The target was a cyclic nucleotide-binding domain-containing protein from Janthinobacterium, and the sequence used may be only one domain of it. The binder was a nanobody (VHH) of 125 residues. Both chains are numbered sequentially from their first residue, so antibody numbering schemes do not apply.

Target sequence: MRVAIVPRDNADLLVHRVSSRGLARGDAVWYITRDRQEATARVFFVSQGMAQLKICFVDSHGEAGWQVPRPRHIQL

Starting design: DVQLVESGGGSVQAGGSLRLSCAASGKSFFIWSYGWFRQAPGKEREGVAAGDAIDGDTYYADSVKGRFTVSLDNAENTVYLQMNSLKPEDTALYYCAALVEYDDSSGKPVMQWYWGQGTQVTVSS

Co-folded model of the target and the binder:
């Protein structure tokens, strides 16, 4: 899936990044890894014009979440 | 902080080839994604080629597909664009871009796009 990192006001999804796989849950709390064997989903980070999903990283779990209705075809 | 510097631009006749380089420098960082953009006079900037450093996936604009090849040398932190079978319509200012991850002063990971200053490519008929 092609994803762009954008300012908060332009994001479809606010994402809280966590430091271990065991802490990741739902659509909005991500464990981002460079290890292909650890990853459960493939993300290709691209510019906004090429993206299927626009995200912004946030510092707390309480801020994380969809800013638009969840797209039916998106798998996270 | 990270800096991108392009090189390899110049003038070439139609049908020729050029190889653009983009050296990334800075303290301890990781490139997640890399790409090339171009802007011709009076036109909007357009994406030309992009690559994913983890899985090696690439994406090309239809106008350059089959003629241009983007690549990354991870050991040298250098992004390349091989441009073959060049046409006059490829004339533009070419920009390198990369999504880079580094730890800020507090040790927190930051992912941010960096852009080069651009290198001119001119293709004459």
């Amino acid at each position: 899936m092609r994803v762009a990192i954008v300012p908060r006001d332009n994001a479809d999804l606010l994402v809280h990044r966590v430091s271990s796989r065991g802490l990741a849950r739902g659509d909005a709390v991500w464990y981002i890894t460079r290890d292909r064997q650890e990853a459960t989903a493939r993300v290709f980070f691209v510019s906004q014009g090429m993206a299927q999903l626009k995200i912004c990283f946030v510092d707390s779990h309480g801020e994380a979440g969809w800013q638009v209705p969840r797209p039916r075809h998106i798998q996270l | 902080d990270v800096q991108l510097v392009e090189s390899g631009g110049g003038s070439v006749q139609a049908g020729g080839s050029l190889r653009l380089s983009c050296a990334a420098s800075g303290k301890s960082f990781f490139i997640w994604s890399y790409g090339w953009f171009r802007q011709a006079p009076g036109k909007e900037r357009e994406g030309v080629a992009a690559g994913d450093a983890i899985d090696g996936d690439t994406y090309y604009a239809d106008s350059v597909k089959g003629r241009f090849t983007v690549s990354l040398d991870n050991a040298e932190n250098t992004v390349y664009l091989q441009m073959n079978s060049l046409k006059p319509e490829d004339t533009a200012l070419y920009y390198c871009a990369a999504l880079v991850e580094y730890d800020d002063s507090s040790g927190k990971p930051v992912m941010q796009w960096y852009w080069g200053q651009g290198t001119q490519v001119t293709v004459s008929s």

All the structures and binding effects described here were computed; none was measured.

In the modelled complex, the starting design laid its three CDR loops across a strand-rich face of the target that combines exposed hydrophobic residues with many arginines. CDR1 placed F30 against target R34, W32 among target I32, R34 and F45, and S33 at target F45. In CDR2, D52 and D57 lay against target F44, Y59 met target M50, and D55 formed salt bridges with target R36 and R42. CDR3 supplied most of the rest: L99 and M111 covered target I5 and F45, with M111 also reaching F57, while W113 rested on target V46. E101 formed salt bridges with target R17 and R34, K108 formed one with target D59, and P109 lay against R17. Mutations were then tested in sequence, each on the best design so far.

The first mutation was S33T in CDR1. S33 hydrogen-bonded through its side chain to the backbone of target F45 and also touched that residue. As a variant of the running best, S33T was predicted to be a stronger binder of the target, and it was carried forward. T33 kept both the hydrogen bond and the contact with F45. The likely reason is the extra methyl group, which adds nonpolar surface beside a phenylalanine without giving up the hydroxyl.

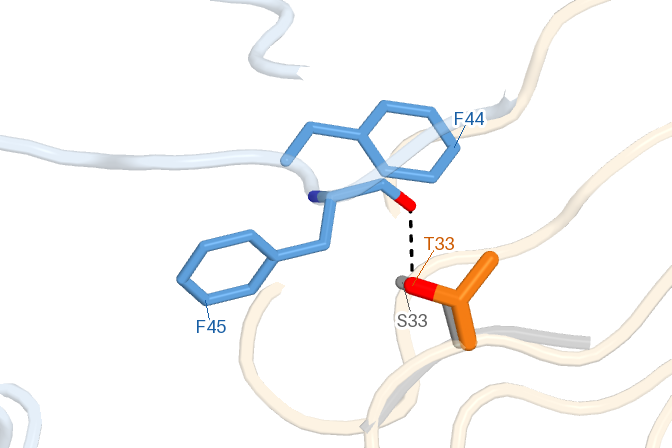
Binder mutation S33T, with the old side chain in gray, the new one in orange and target residues F44 and F45 in blue. Each close-up shows one of several predicted models, with close polar atoms joined by dashes; a bond that most other predictions lack is treated as absent in the text.

The next mutant carried D57F in CDR2, where D57 lay against target F44. Variant D57F behaved in the model as a binder equivalent to the running best, which stayed unchanged. F57 kept the contact with F44 and added one with target R42. An aromatic ring suits F44, but it also removes a negative charge from an arginine-rich area, and these effects may have offset each other.

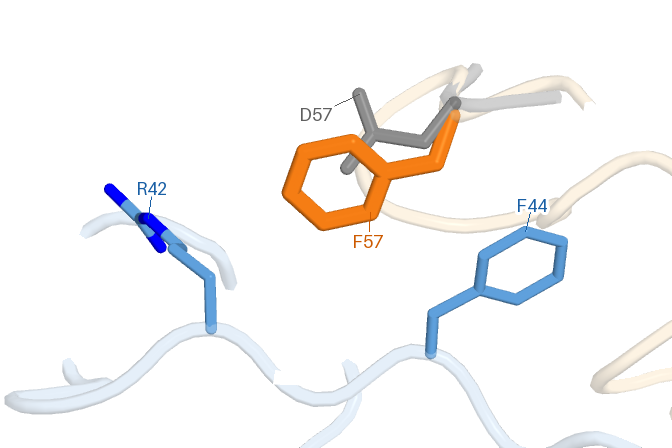
Binder mutation D57F beside target residues R42 and F44.

A double mutant combined F30H in CDR1 with P109V in CDR3. F30 had lain against target R34, and P109 against target R17. F30H and P109V, when placed together in the running best, unfavorably shifted predicted binding to the target, and the pair was not kept. H30 touched R34 and hydrogen-bonded to it, V109 made a backbone hydrogen bond to R17, and W32 gained a contact with target T33. However, the salt bridge between E101 and R17 disappeared, which may have contributed to the decline. The two mutations could not be judged separately.

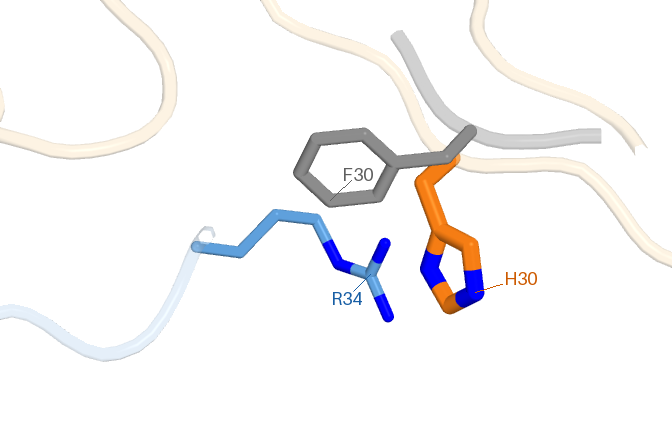
Binder mutation F30H, from the F30H and P109V double mutant, beside target residue R34.

D52N changed a CDR2 residue that sat against target F44. For this binder, D52N was predicted to help binding, and it joined the running best. N52 held the same contact with F44. Nearby, Y59 gained a contact with target R2, while D55 lost its salt bridge with R36 and its packing against R42, though not its salt bridge with R42. With gains and losses mixed, the contacts did not clearly explain the improvement.

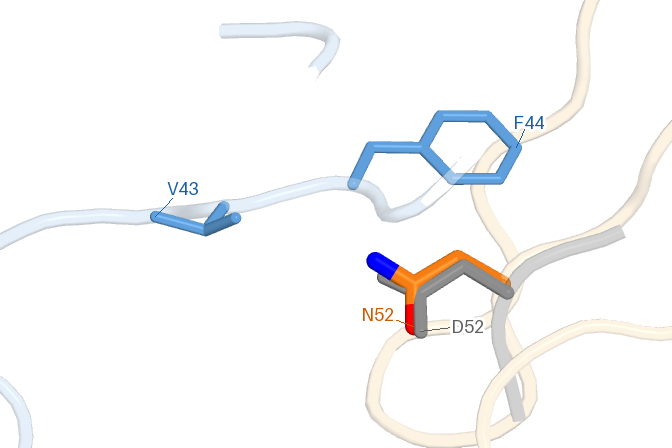
Binder mutation D52N beside target residues V43 and F44.

Another double mutant, G51Q with I54V, altered two more CDR2 positions. G51 made only marginal contact with target F44, whereas I54 lay against target R34 and R36. As for G51Q and I54V together, the binder ended up with better predicted binding, and both were carried forward. Q51 remained marginal at F44, and the shorter V54 retained only a slight contact with R34. The visible contacts therefore shrank, leaving the gain unexplained, and neither mutation could be credited on its own.

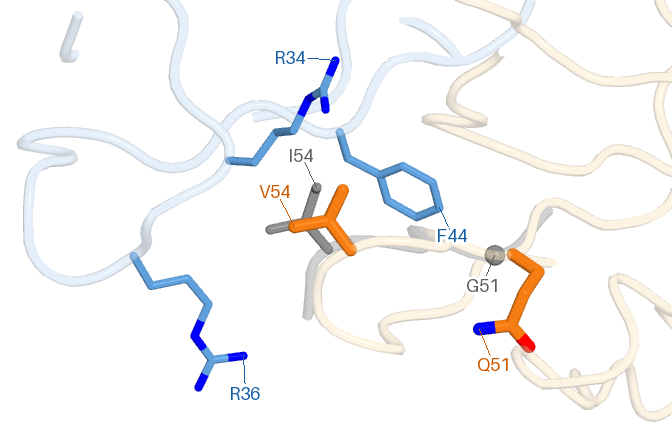
Binder mutations G51Q and I54V beside target residues R34, R36 and F44.

Y59F tested the end of CDR2, where Y59 touched target R2 and M50. As a variant of the running best, Y59F was predicted to be an equally effective binder of the target, so the running best stood. F59 kept both contacts, although the salt bridge between E101 and target R34 was lost. The two side chains differ only by a hydroxyl, which was apparently dispensable here.

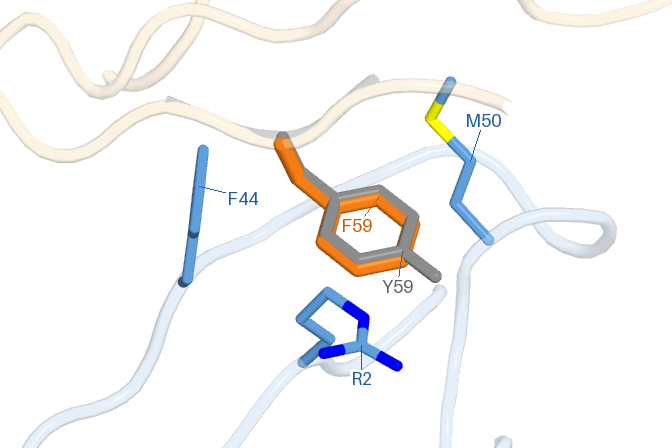
Binder mutation Y59F beside target residues R2, F44 and M50.

N52D restored the original aspartate at position 52, now alongside Q51 and V54. N52 was in contact with target F44. Variant N52D behaved in the model as a binder equivalent to the running best, which was retained. D52 still lay against F44. D55 regained its salt bridge with target R36, while E101 lost the one with R34. The advantage predicted earlier for asparagine was thus not evident in this later background, and the exchange of one salt bridge for another may be part of the reason.

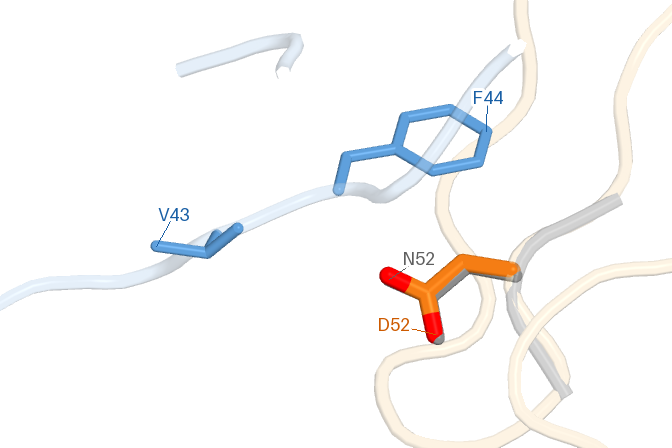
Binder mutation N52D beside target residues V43 and F44.

W113L replaced a CDR3 tryptophan that rested on target V46. W113L, when placed in the running best, unfavorably shifted predicted binding to the target by a large margin, and it was dropped. The model no longer placed the residue reliably against the target, so no new contacts could be read. Leucine is also nonpolar but much smaller and not aromatic, so the loss of the broad indole surface is the likely cause.

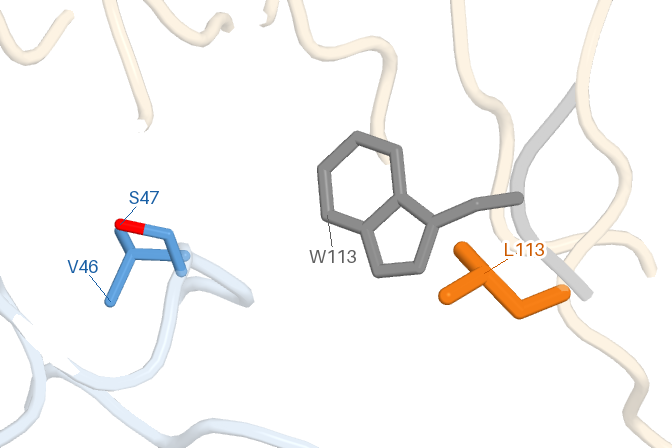
Binder mutation W113L beside target residues V46 and S47.

F30G removed the CDR1 side chain that lay against target R34. For this binder, F30G was predicted to be binding-neutral, and the running best was unchanged. G30 had only a trace of contact with R34. The neighboring I31 gained a backbone hydrogen bond to R34, while E101 lost its salt bridge with the same arginine. The phenyl ring apparently contributed little that the rest of the interface could not make up.

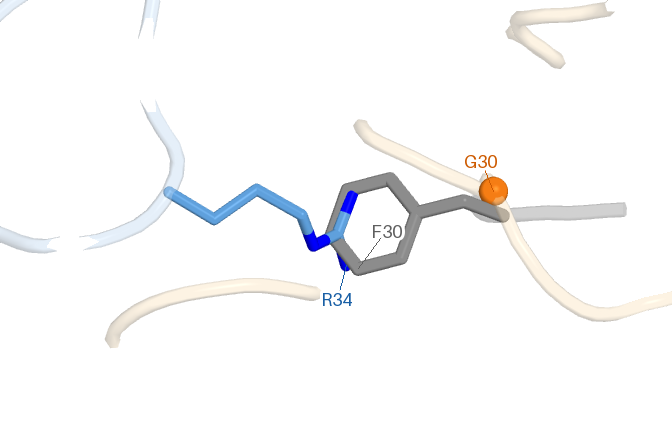
Binder mutation F30G beside target residue R34.

A50F in CDR2 was paired with P109E in CDR3. A50 touched target F44, and P109 lay against target R17. As for A50F and P109E together, the binder ended up with worse predicted binding, and neither was kept. This happened despite added contacts: F50 reached F44, V46, S47 and M50 on the target, and E109 formed a salt bridge with R17. Y59 also gained a contact with F44, and L99 one with I5. The bulky ring may have strained a position that had held only a methyl group, but the contacts do not show this, and the pair was not separated.

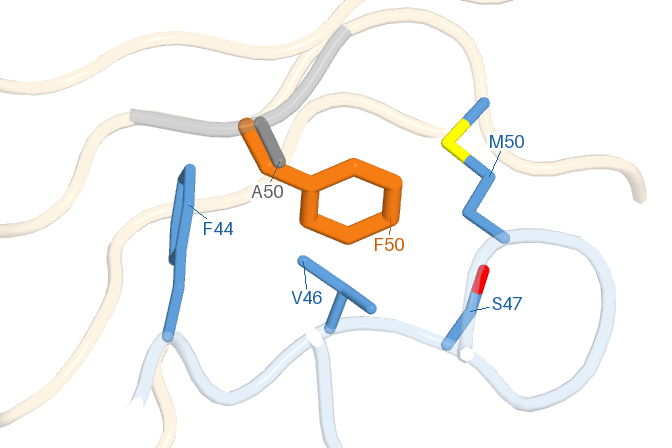
Binder mutation A50F, from the A50F and P109E double mutant, beside target residues F44, V46, S47 and M50.

N52S and Y59F were then combined in CDR2. N52 sat against target F44, and Y59 against target R2 and M50. As a variant of the running best, the N52S and Y59F mutant was predicted to be an equally effective binder of the target, and the running best remained in place. S52 and F59 preserved all of those contacts, although E101 again lost its salt bridge with R34. A small polar residue seemed sufficient at position 52.

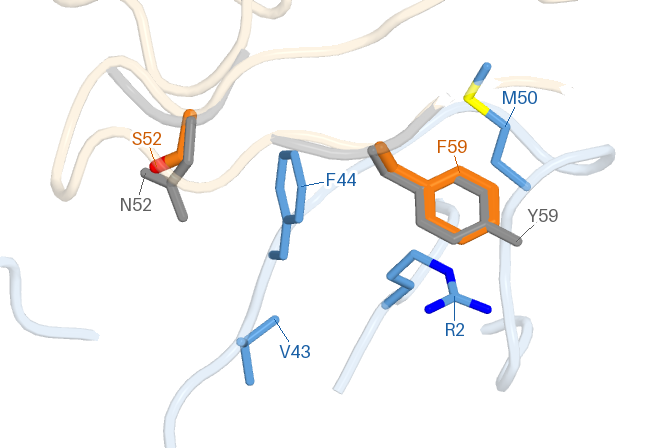
Binder mutations N52S and Y59F beside target residues R2, V43, F44 and M50.

F30Y returned to the CDR1 position facing target R34, which F30 touched. Variant F30Y behaved in the model as a binder equivalent to the running best, which was kept. Y30 made the same contact with R34, and its added hydroxyl gained no recorded hydrogen bond, consistent with the lack of change.

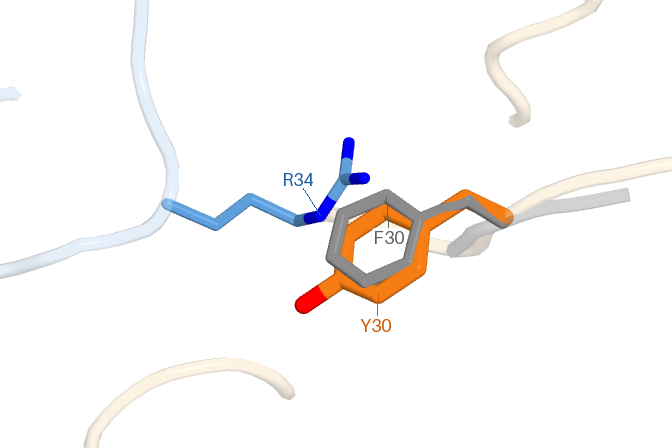
Binder mutation F30Y beside target residue R34.

D55T was tested together with Y59F. D55 lay against target R36 and formed a salt bridge with R42, while Y59 touched R2 and M50. D55T and Y59F, when placed in the running best, left predicted binding to the target where it was, and the running best did not change. T55 held no steady contact with the target, and F59 kept both of its own. Since Y59F alone had also been neutral, the charge at position 55 appeared to be worth little, perhaps because a salt bridge at an exposed surface pays a cost in lost hydration.

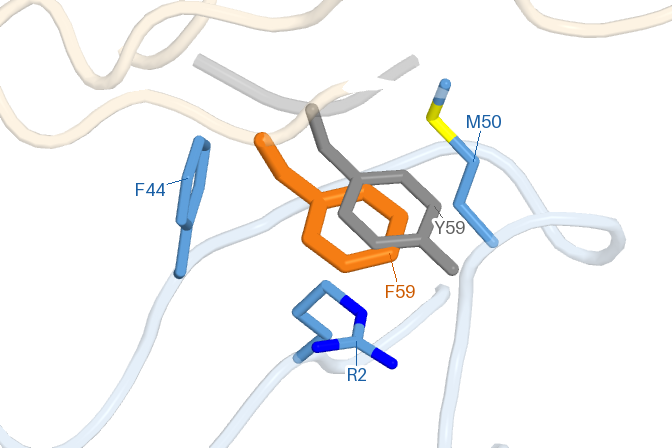
Binder mutation Y59F, from the D55T and Y59F double mutant, beside target residues R2, F44 and M50.

F30I put a branched aliphatic side chain where F30 had met target R34. For this binder, F30I was predicted to be binding-neutral, so the running best was retained. I30 still lay against R34, while D55 lost its contact with R36 and E101 its salt bridge with R34. Like the glycine and tyrosine mutants, this one suggested that an aromatic ring is not required at position 30.

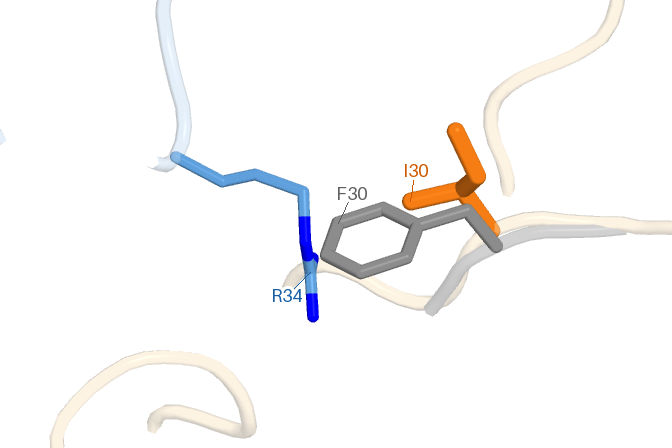
Binder mutation F30I beside target residue R34.

D57F was tried again, this time with M111W in CDR3. D57 touched target F44, and M111 sat among target I5, F45 and F57. As for D57F and M111W together, the binder ended up with far worse predicted binding, and the pair was dropped. F57 of the binder kept its contact with F44. W111 touched I5, I32 and F45 but lost F57 of the target. E101 lost its salt bridge with R17, P109 its contact with R17, and A50 gained one with target M50. D57F alone had been neutral in an earlier background, so suspicion falls on M111W, whose bulky, rigid side chain may have fitted poorly among these hydrophobic residues.

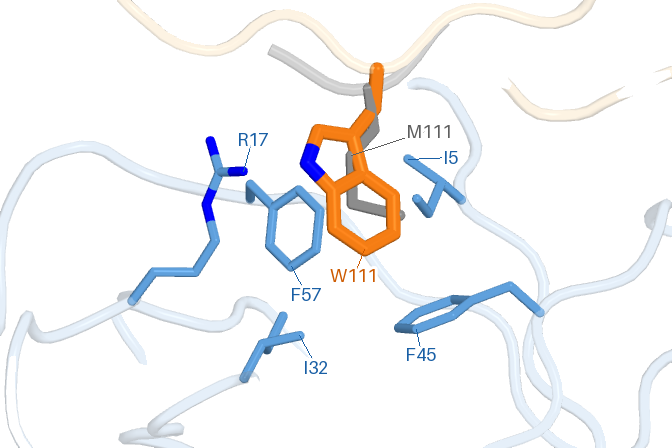
Binder mutation M111W, from the D57F and M111W double mutant, beside target residues I5, R17, I32, F45 and F57.

T58V changed a CDR2 residue at the margin of target F44. As a variant of the running best, T58V was predicted to be an equally effective binder of the target, and the running best stood. V58 had the same marginal contact. The two side chains are similar in size, and the lost hydroxyl had no recorded role at the interface.

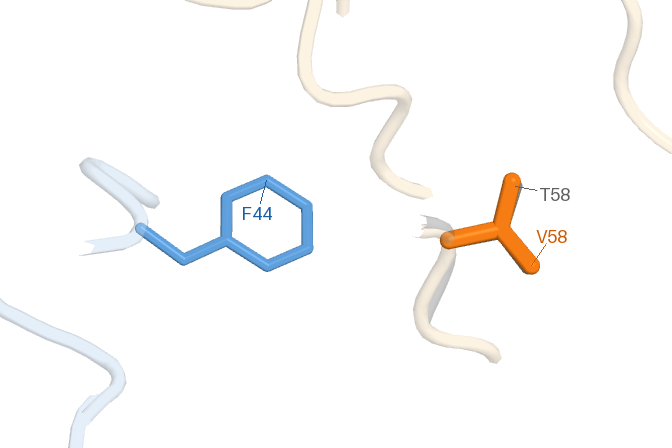
Binder mutation T58V beside target residue F44.

The last mutation, Y59D, placed an acidic residue where Y59 had touched target R2 and M50. Variant Y59D behaved in the model as a compromised binder, and it was not kept. D59 of the binder formed a salt bridge with R2 but lost M50. L99 gained a contact with target I5, and E101 lost its salt bridge with R34. The new charge pairing apparently did not repay the loss of the aromatic surface, which phenylalanine had preserved.

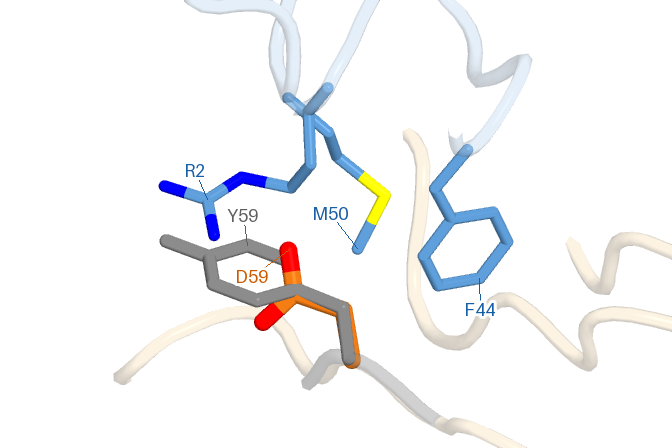
Binder mutation Y59D beside target residues R2, F44 and M50.

The overall best design was therefore the one carrying S33T, D52N, G51Q and I54V. It was predicted to bind far better than the starting design, with moderate confidence in its modelled interface.

Final design: DVQLVESGGGSVQAGGSLRLSCAASGKSFFIWTYGWFRQAPGKEREGVAAQNAVDGDTYYADSVKGRFTVSLDNAENTVYLQMNSLKPEDTALYYCAALVEYDDSSGKPVMQWYWGQGTQVTVSS

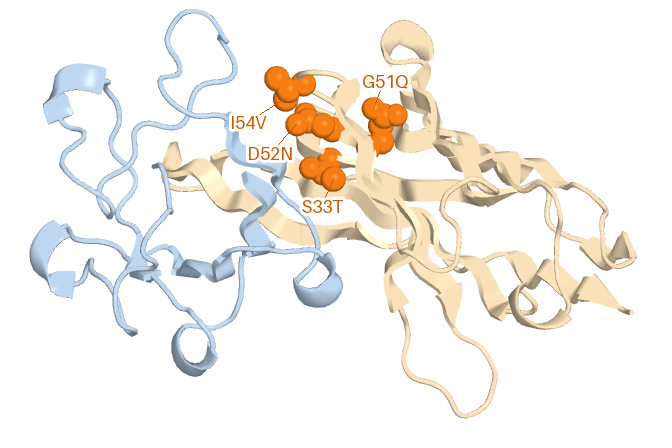
The whole final complex, with the target in pale blue, the binder in pale orange and the side chains that differ from the starting design as orange spheres.

Overall, the predictions favored a binder that covers the target's hydrophobic residues with well-fitted side chains and treats charge as secondary. W113, against V46, most clearly needed a large aromatic side chain. M111 appeared to need a slim, flexible nonpolar one among I5, F45 and F57, though tryptophan was tested there only alongside D57F. Position 59 favored an aromatic residue, with or without a hydroxyl, over aspartate. Position 33 favored threonine, which hydrogen-bonds to the backbone of F45 and adds a methyl group.

Other positions were more forgiving. Position 30 accepted phenylalanine, tyrosine, isoleucine or glycine, and histidine was tested only in a losing pair. Position 52 accepted asparagine, aspartate or serine in the later background, while positions 57 and 58 each tolerated the single replacement tested alone. Glutamine at 51 and valine at 54 were favored only as a pair.

The predictions advised against shrinking W113 or giving up the aromatic ring at 59 for a charge. They also urged caution with bulk at positions 50 and 111 and with replacing P109, although those changes were tested only in combinations. New salt bridges to the target's arginines were not reliable gains: those formed by E109 and D59 both accompanied weaker predicted binding, and losing the one between E101 and R34 often cost nothing. The E101 bridge to R17 deserves more care, since it was lost in two of the weakened double mutants, though its own contribution was never isolated.